A helical minibinder on a nuclear transport factor 2 family protein

The surface that the binder covers is formed mainly by β-strands of the target, a bacterial protein of the nuclear transport factor 2 family. Valine and methionine side chains make up much of this face, with histidines and charged residues alongside them. The binder has 64 residues and meets it with three helices. Structures and outcomes alike are computed, so every effect on binding should be read as a prediction.

Target sequence: MPQHNPREASQQLLDWNRRHLTAHGPLDEAAIAEVFASQFTVKANGRLHPANHRNYLEFLENFRRDIRQIDYDIHETVAEGDNAVLAITAHVTRLNADVDRFEAMLMLSFDQEGLVTLWHEVYVRS

Starting binder: MDEEERVERESRSLFRELLRALERGDEAGVYEALKRFIRANFGDEEQAEQLLSILRSYFERRRR

Each trial makes substitutions in the working design, which is the best binder so far.

1. Leu18→Val + Ile54→Val is predicted to be helpful. Both smaller side chains keep their partners: Val18, in helix 1, rests on target Met105, and Val54, in helix 3, on target Asn83, Val85 and Met107. Binder Gln50 gains a hydrogen bond to target His120, while binder Leu51 leaves target Val85. Less bulk may let the helices settle differently, though neither substitution can be credited alone. The pair enters the working design.

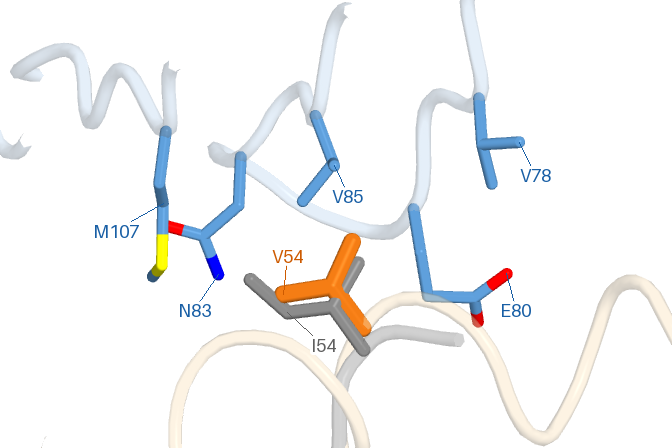
Ile54→Val near target Asn83, Val85 and Met107, with the old side chain gray, the new one orange and target residues blue. Only one of the repeated predictions is pictured each time, with dashes for its possible hydrogen bonds; only those that persist from model to model count as bonds in the text.

2. With Leu22→Tyr + Asn41→Tyr, computed binding goes down sharply. Leu22 in helix 1 lay against target Glu76, and Asn41 in helix 2 against target Val122. The variant has no reliable placement on the target, so its new contacts are unknown. Two large rings may be hard to accommodate, and the pair is dropped.

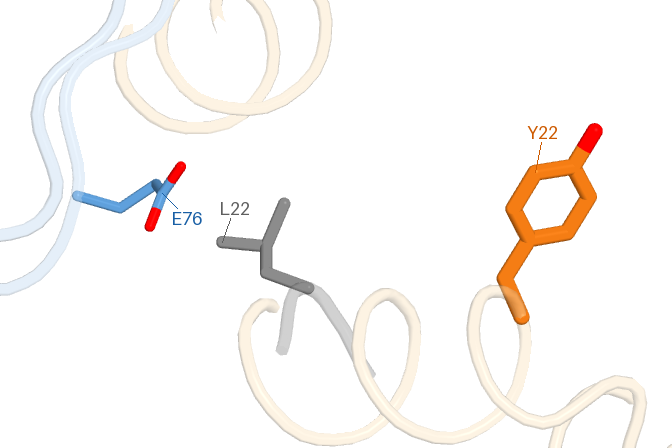
Leu22→Tyr near target Glu76, overlaid on the earlier pose.

3. Glu4→Ala + Phe15→Val is predicted to be very harmful, and no dependable complex emerges. Glu4 has no steady target contact, whereas Phe15, also in helix 1, spans target His75, Ala87, Glu103, Ala104 and Met105. Valine cannot cover as much surface as the ring, which makes it the likelier cause. Neither substitution is kept.

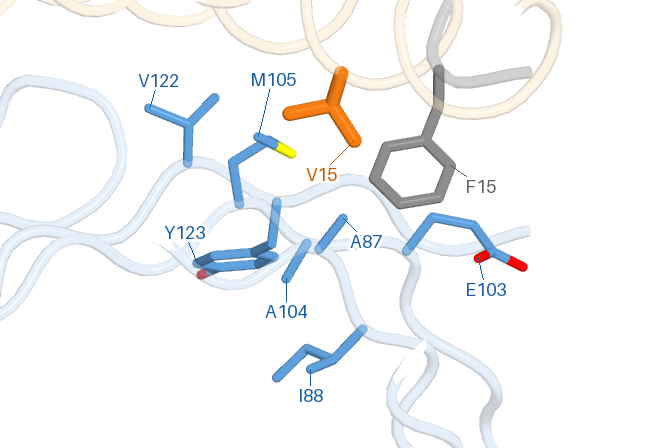
Phe15→Val near target Ala87, Glu103, Ala104 and Met105.

4. The Gln47→His + Leu51→Ala variant is predicted to bind far more weakly. In helix 3, Gln47 touched target Lys43 and hydrogen-bonded to target His120, while Leu51 packed against target Met107 and His120. Alanine removes most of that nonpolar bulk, and histidine may not reproduce the hydrogen bond. The binder's position becomes uncertain, and the working design stands.

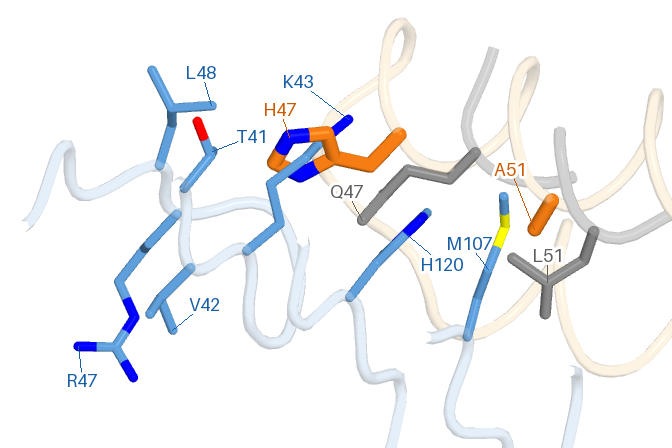
Gln47→His + Leu51→Ala near target Lys43, Met107 and His120, overlaid on the earlier pose.

5. Phe37→Tyr + Gln50→Glu is predicted to be harmless, leaving computed binding about level. In helix 2, Tyr37 still covers target Met105 and Val122, and trades packing on target Tyr123 and Val124 for hydrogen bonds to the backbone of target Glu103 and Val122. Glu50 keeps the bond to target His120 and forms a salt bridge with target Lys43, but leaves target Met107; binder Gln47 loses Lys43. The polar gains perhaps just offset the lost packing, and the pair is not adopted.

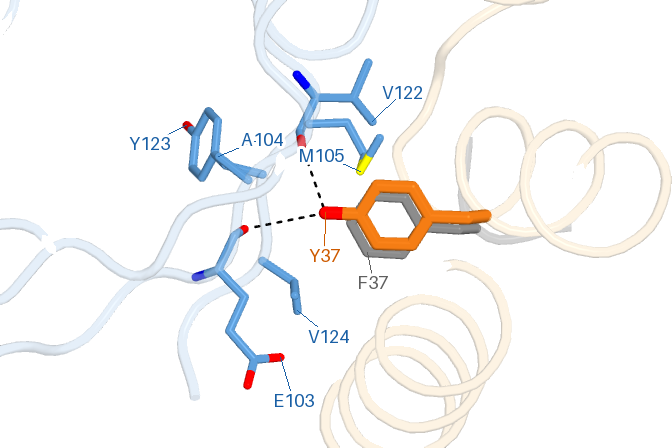
Phe37→Tyr near target Glu103, Met105 and Val122.

6. Computed binding falls steeply with Arg12→Val + Phe15→Met, both in helix 1. Arg12 lay along target Val124 and Ser126 and hydrogen-bonded to the backbone of target Arg125, which a valine side chain cannot do. Methionine is nonpolar but lacks the flat face that Phe15 offered to target Met105 and its neighbours. No clear binding mode remains, and the pair is discarded.

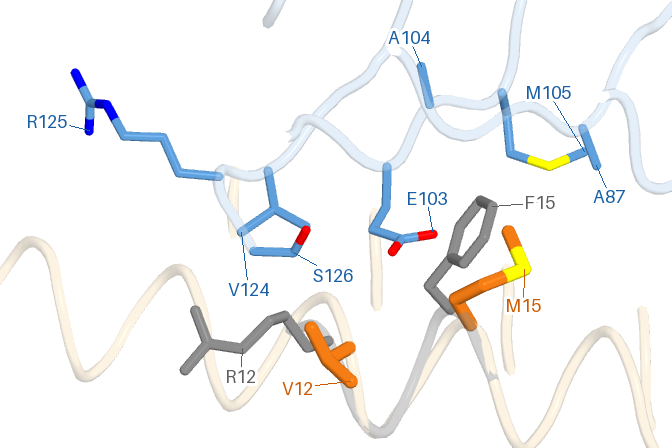
Arg12→Val + Phe15→Met near target Met105, Val124 and Arg125, overlaid on the earlier pose.

7. Leu22→Val + Phe42→Trp is predicted to be very harmful. Val22 meets target Glu76 as leucine did. In the loop after helix 2, Trp42 only grazes target Asn45 and Gly46, like phenylalanine, and also brushes target Val122. Binder Gln47 loses target Lys43, and binder Leu51 loses target His120. The larger ring may nudge helix 3, but these small shifts hardly explain so large a drop. The working design is unchanged.

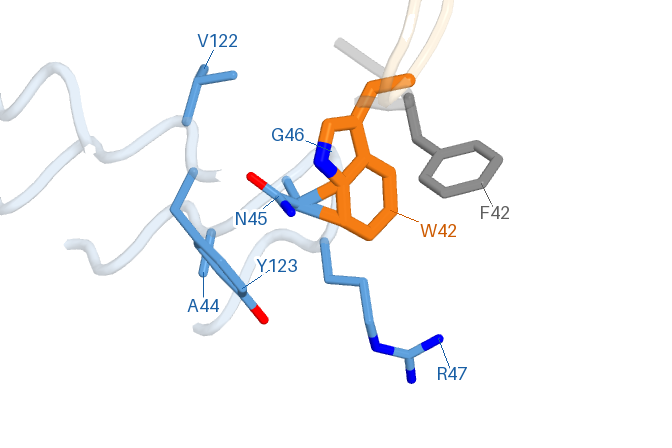
Phe42→Trp near target Asn45, Gly46 and Val122.

8. Leu34→Phe + Phe37→Leu gives a design predicted to bind much more weakly, with no trustworthy pose. Both helix 2 residues packed on target Met105, and Phe37 also covered target Val122, Tyr123 and Val124. The exchange preserves composition, so the placement of the ring probably matters more than overall hydrophobicity. It is not retained.

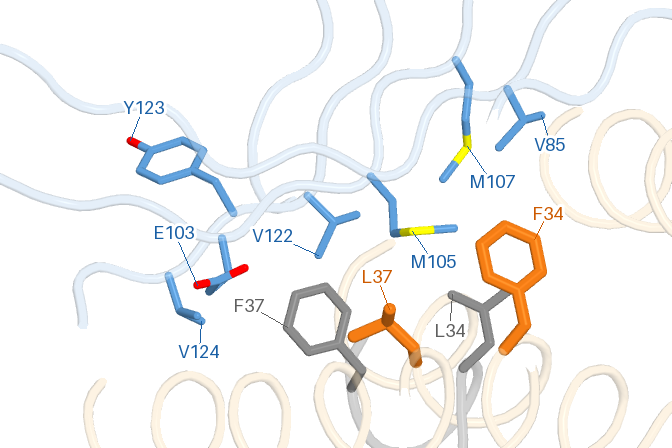
Leu34→Phe + Phe37→Leu near target Met105, Val122 and Val124.

9. For Arg12→Trp + Phe37→Met, computed binding again goes down a long way. The original residues approach target Val124 from different helices. Tryptophan is a bulky, rigid stand-in for the arginine that reaches the target backbone, and methionine gives up the ring at position 37. Either could account for the unresolved complex, and both are set aside.

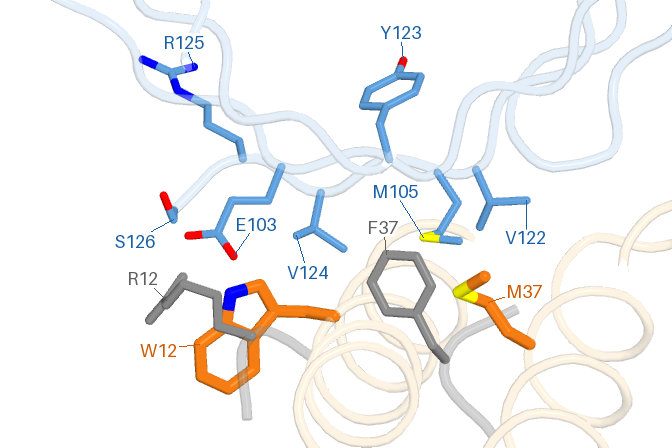
Arg12→Trp + Phe37→Met near target Met105, Val122, Val124 and Arg125.

10. Phe37→Leu + Asn41→Met is predicted to be strongly harmful. These residues sit a turn apart in helix 2, and both touched target Val122. The variant cannot be placed with confidence and is dropped. Every replacement of Phe37 by a nonaromatic residue has accompanied a large loss, whereas tyrosine was tolerated, suggesting that this patch favors a ring.

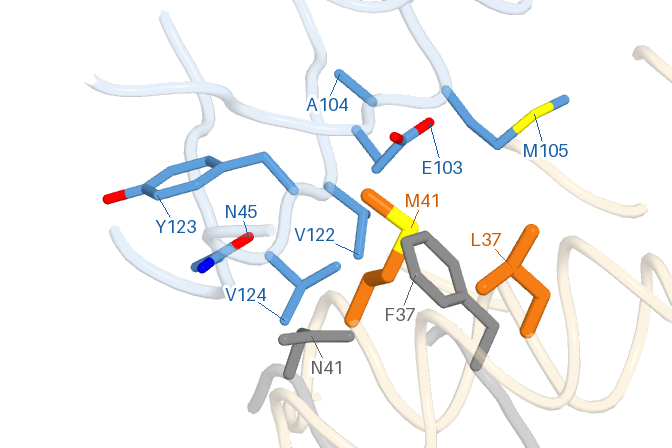
Phe37→Leu + Asn41→Met near target Met105 and Val122, overlaid on the earlier pose.

11. With Asn41→Ser + Tyr58→Phe, the binder is predicted to bind far more weakly. Asparagine packed against target Val122, but the shorter serine only skims it and target Asn45 and Tyr123. Phe58, in helix 3, keeps the tyrosine's contact with target Val78, while binder Gln50 loses its hydrogen bond to target His120. Looser packing and the missing bond may both contribute. The working design stays.

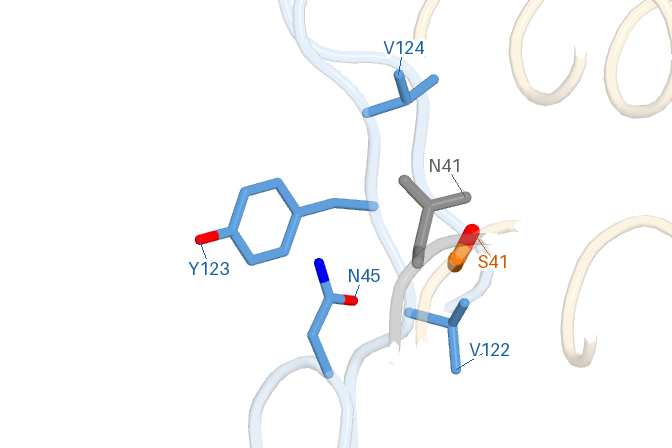
Asn41→Ser near target Asn45, Val122 and Tyr123.

12. A large fall in computed binding follows Phe15→Ile + Asn41→Thr. The residues that lay on target Met105 and Val122, respectively, both become β-branched, which crowds the helical backbone and, at position 15, shortens the reach. The modelled placement is too uncertain to test this explanation, and the pair is rejected.

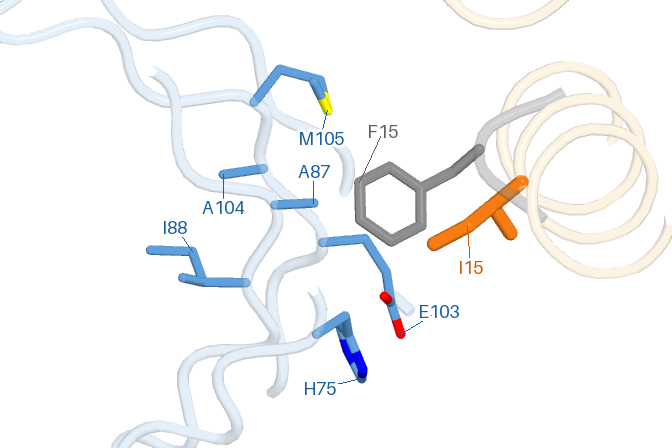
Phe15→Ile near target His75, Ala87 and Met105, overlaid on the earlier pose.

13. Ile38→Val + Val54→Leu is predicted to be very harmful. Val38 in helix 2 still touches target Val122, and Leu54 retains target Asn83, Val85 and Met107. Their neighbours shift, however: binder Gln50 and Leu51 both lose target His120, and target Val85 contacts binder Leu51 instead of Leu55. This partly reverses trial 1, consistent with position 54 preferring a small side chain, although Val38 may share responsibility. Neither is carried forward.

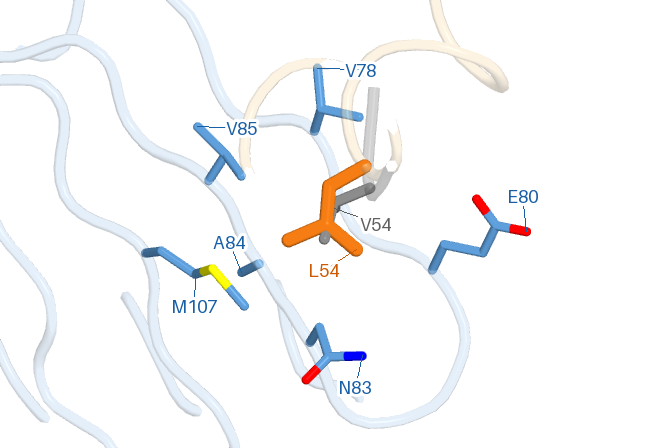
Val54→Leu near target Asn83, Val85 and Met107.

14. Phe15→Tyr + Tyr58→Phe sends computed binding sharply down. One hydroxyl is added near target Ala87 and Met105, and another is removed from the ring on target Val78. The added group may not fit, but Phe58 also appeared in the loss of trial 11, so the cause is ambiguous. The variant has no convincing pose and is dropped.

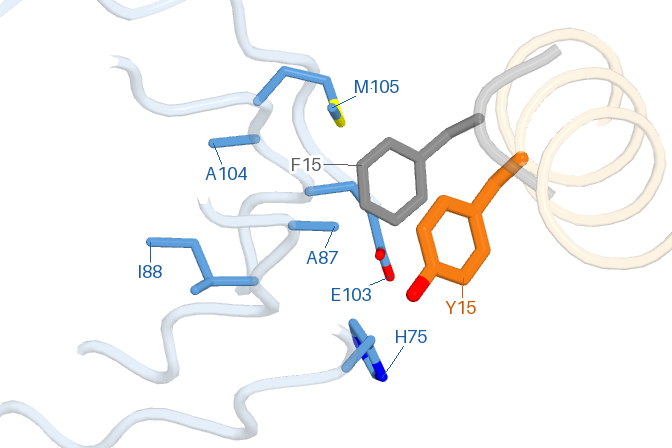
Phe15→Tyr near target His75, Ala87 and Met105, overlaid on the earlier pose.

15. The Phe15→Ile + Leu19→Tyr design is predicted to bind much more weakly, and it docks differently. Ile15 keeps target Glu103 and Met105 and gains Val122, but loses His75, Ala87 and Ala104. One turn along, Tyr19 keeps leucine's contact with target His75, adds Glu103 and hydrogen-bonds to the backbone of target Ile88 and Ala104. These bonds apparently cannot compensate for the disturbed fit, and the working design is retained.

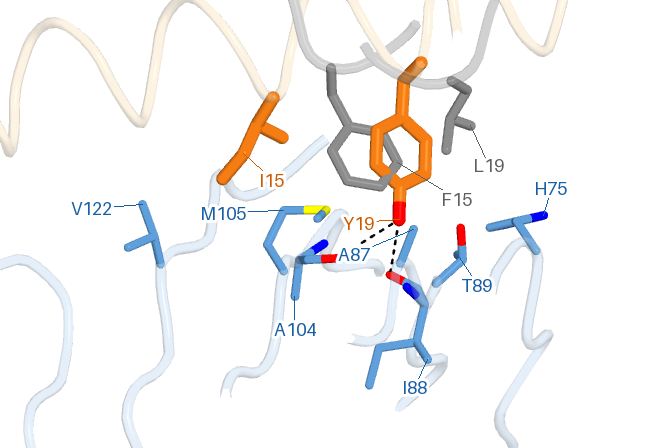
Phe15→Ile + Leu19→Tyr near target His75, Ile88, Ala104 and Met105.

16. Glu23→Arg + Leu51→Ile is predicted to bind more tightly. Glu23 in helix 1 had no steady partner, whereas arginine, with the opposite charge, forms a salt bridge with target Glu76. Ile51 keeps target Met107 and His120 and adds Val85. Binder Gln50 also gains a hydrogen bond to target Lys43 and packing on target Leu118, and binder Tyr58 reaches target Glu80. Charge pairing and closer packing may both help, and the two substitutions join the working design.

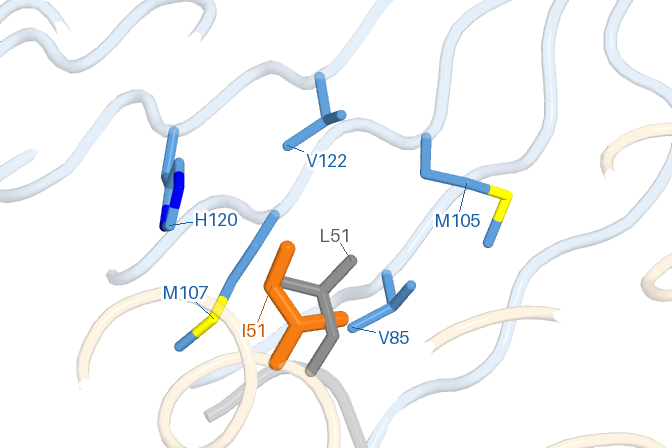
Leu51→Ile near target Val85, Met107 and His120.

17. Leu19→His + Tyr58→Arg is predicted to be severely harmful. Leu19 packed on target His75, and Tyr58 on target Val78 and Glu80. Both replacements are more polar and may cover these surfaces less well, even though arginine suits the nearby acidic residues in charge. The binding mode is left unresolved, and the pair is discarded.

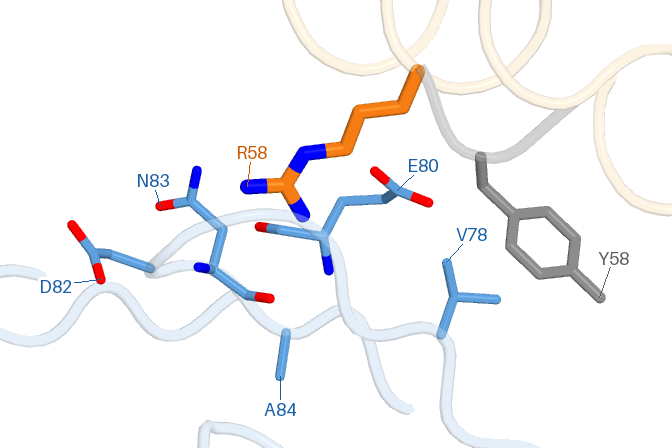
Tyr58→Arg near target Val78 and Glu80, overlaid on the earlier pose.

18. Computed binding goes down with Gln50→Pro + Tyr58→Arg. Pro50 retains target Met107 but gives up Leu118 and the hydrogen bonds to Lys43 and His120; proline may also strain helix 3. Arg58 keeps target Val78 and exchanges packing on Glu80 for a salt bridge with Glu76. Binder Phe42 settles onto target Asn45, Gly46 and Val122, but binder Phe15 loses target His75 and Ala87, and binder Leu34 loses target Met105. The losses seem to outweigh the gains, so neither substitution is kept.

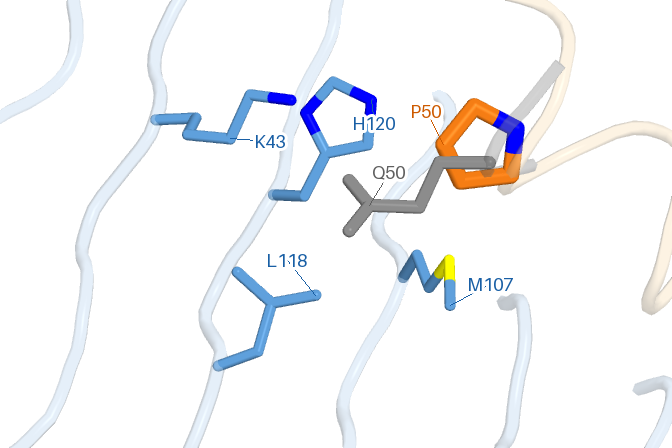
Gln50→Pro near target Lys43, Met107, Leu118 and His120.

19. Leu19→His + Ser57→Val is predicted to weaken binding greatly. Leu19 loses the nonpolar side chain that met target His75, and Ser57 in helix 3, which lay against target Glu80, becomes nonpolar. As in trial 17, a variant carrying His19 has no reliable pose. This casts suspicion on the histidine without isolating it, and the working design stands.

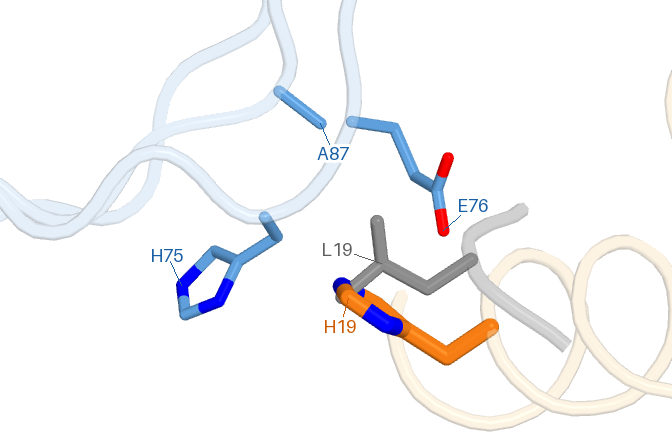
Leu19→His near target His75 and Glu76, overlaid on the earlier pose.

The best design overall comes from trial 16 and carries Leu18→Val + Glu23→Arg + Leu51→Ile + Ile54→Val. It is predicted to bind far more tightly than the starting binder, and its interface is modelled with confidence.

Final binder: MDEEERVERESRSLFREVLRALRRGDEAGVYEALKRFIRANFGDEEQAEQILSVLRSYFERRRR

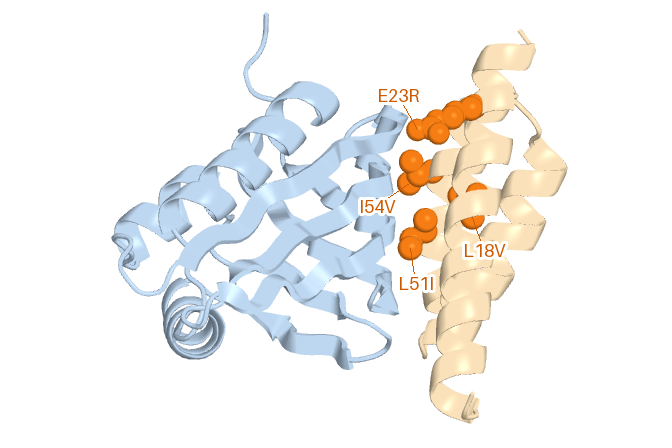
The final complex, with the target pale blue, the binder pale orange and side chains that differ from the start as orange spheres.

Because substitutions came in pairs, the preferences of individual positions remain inferences. The predictions favor two aromatic anchors around target Met105: phenylalanine at binder position 15, and phenylalanine or tyrosine at 37, extending to target Val122. Over target Val85 and Met107 they favor compact branched side chains, binder Ile51 and Val54, with Val18 on target Met105. They also favor keeping binder Leu19 on target His75, Leu22 on Glu76, Asn41 on Val122 and Tyr58 on Val78.

Around this core, the preferred polar contacts are binder Arg12 to the backbone of target Arg125, Arg23 to target Glu76, and glutamine or glutamate at 50 to target Lys43 and His120. Binder Arg61 pairs with target Glu80, though it was never varied. The predictions argue against removing either anchor ring, enlarging position 54, cutting position 51 back to alanine, or placing histidine at 19 or proline at 50. New hydrogen bonds and salt bridges appear most useful when the existing packing is preserved.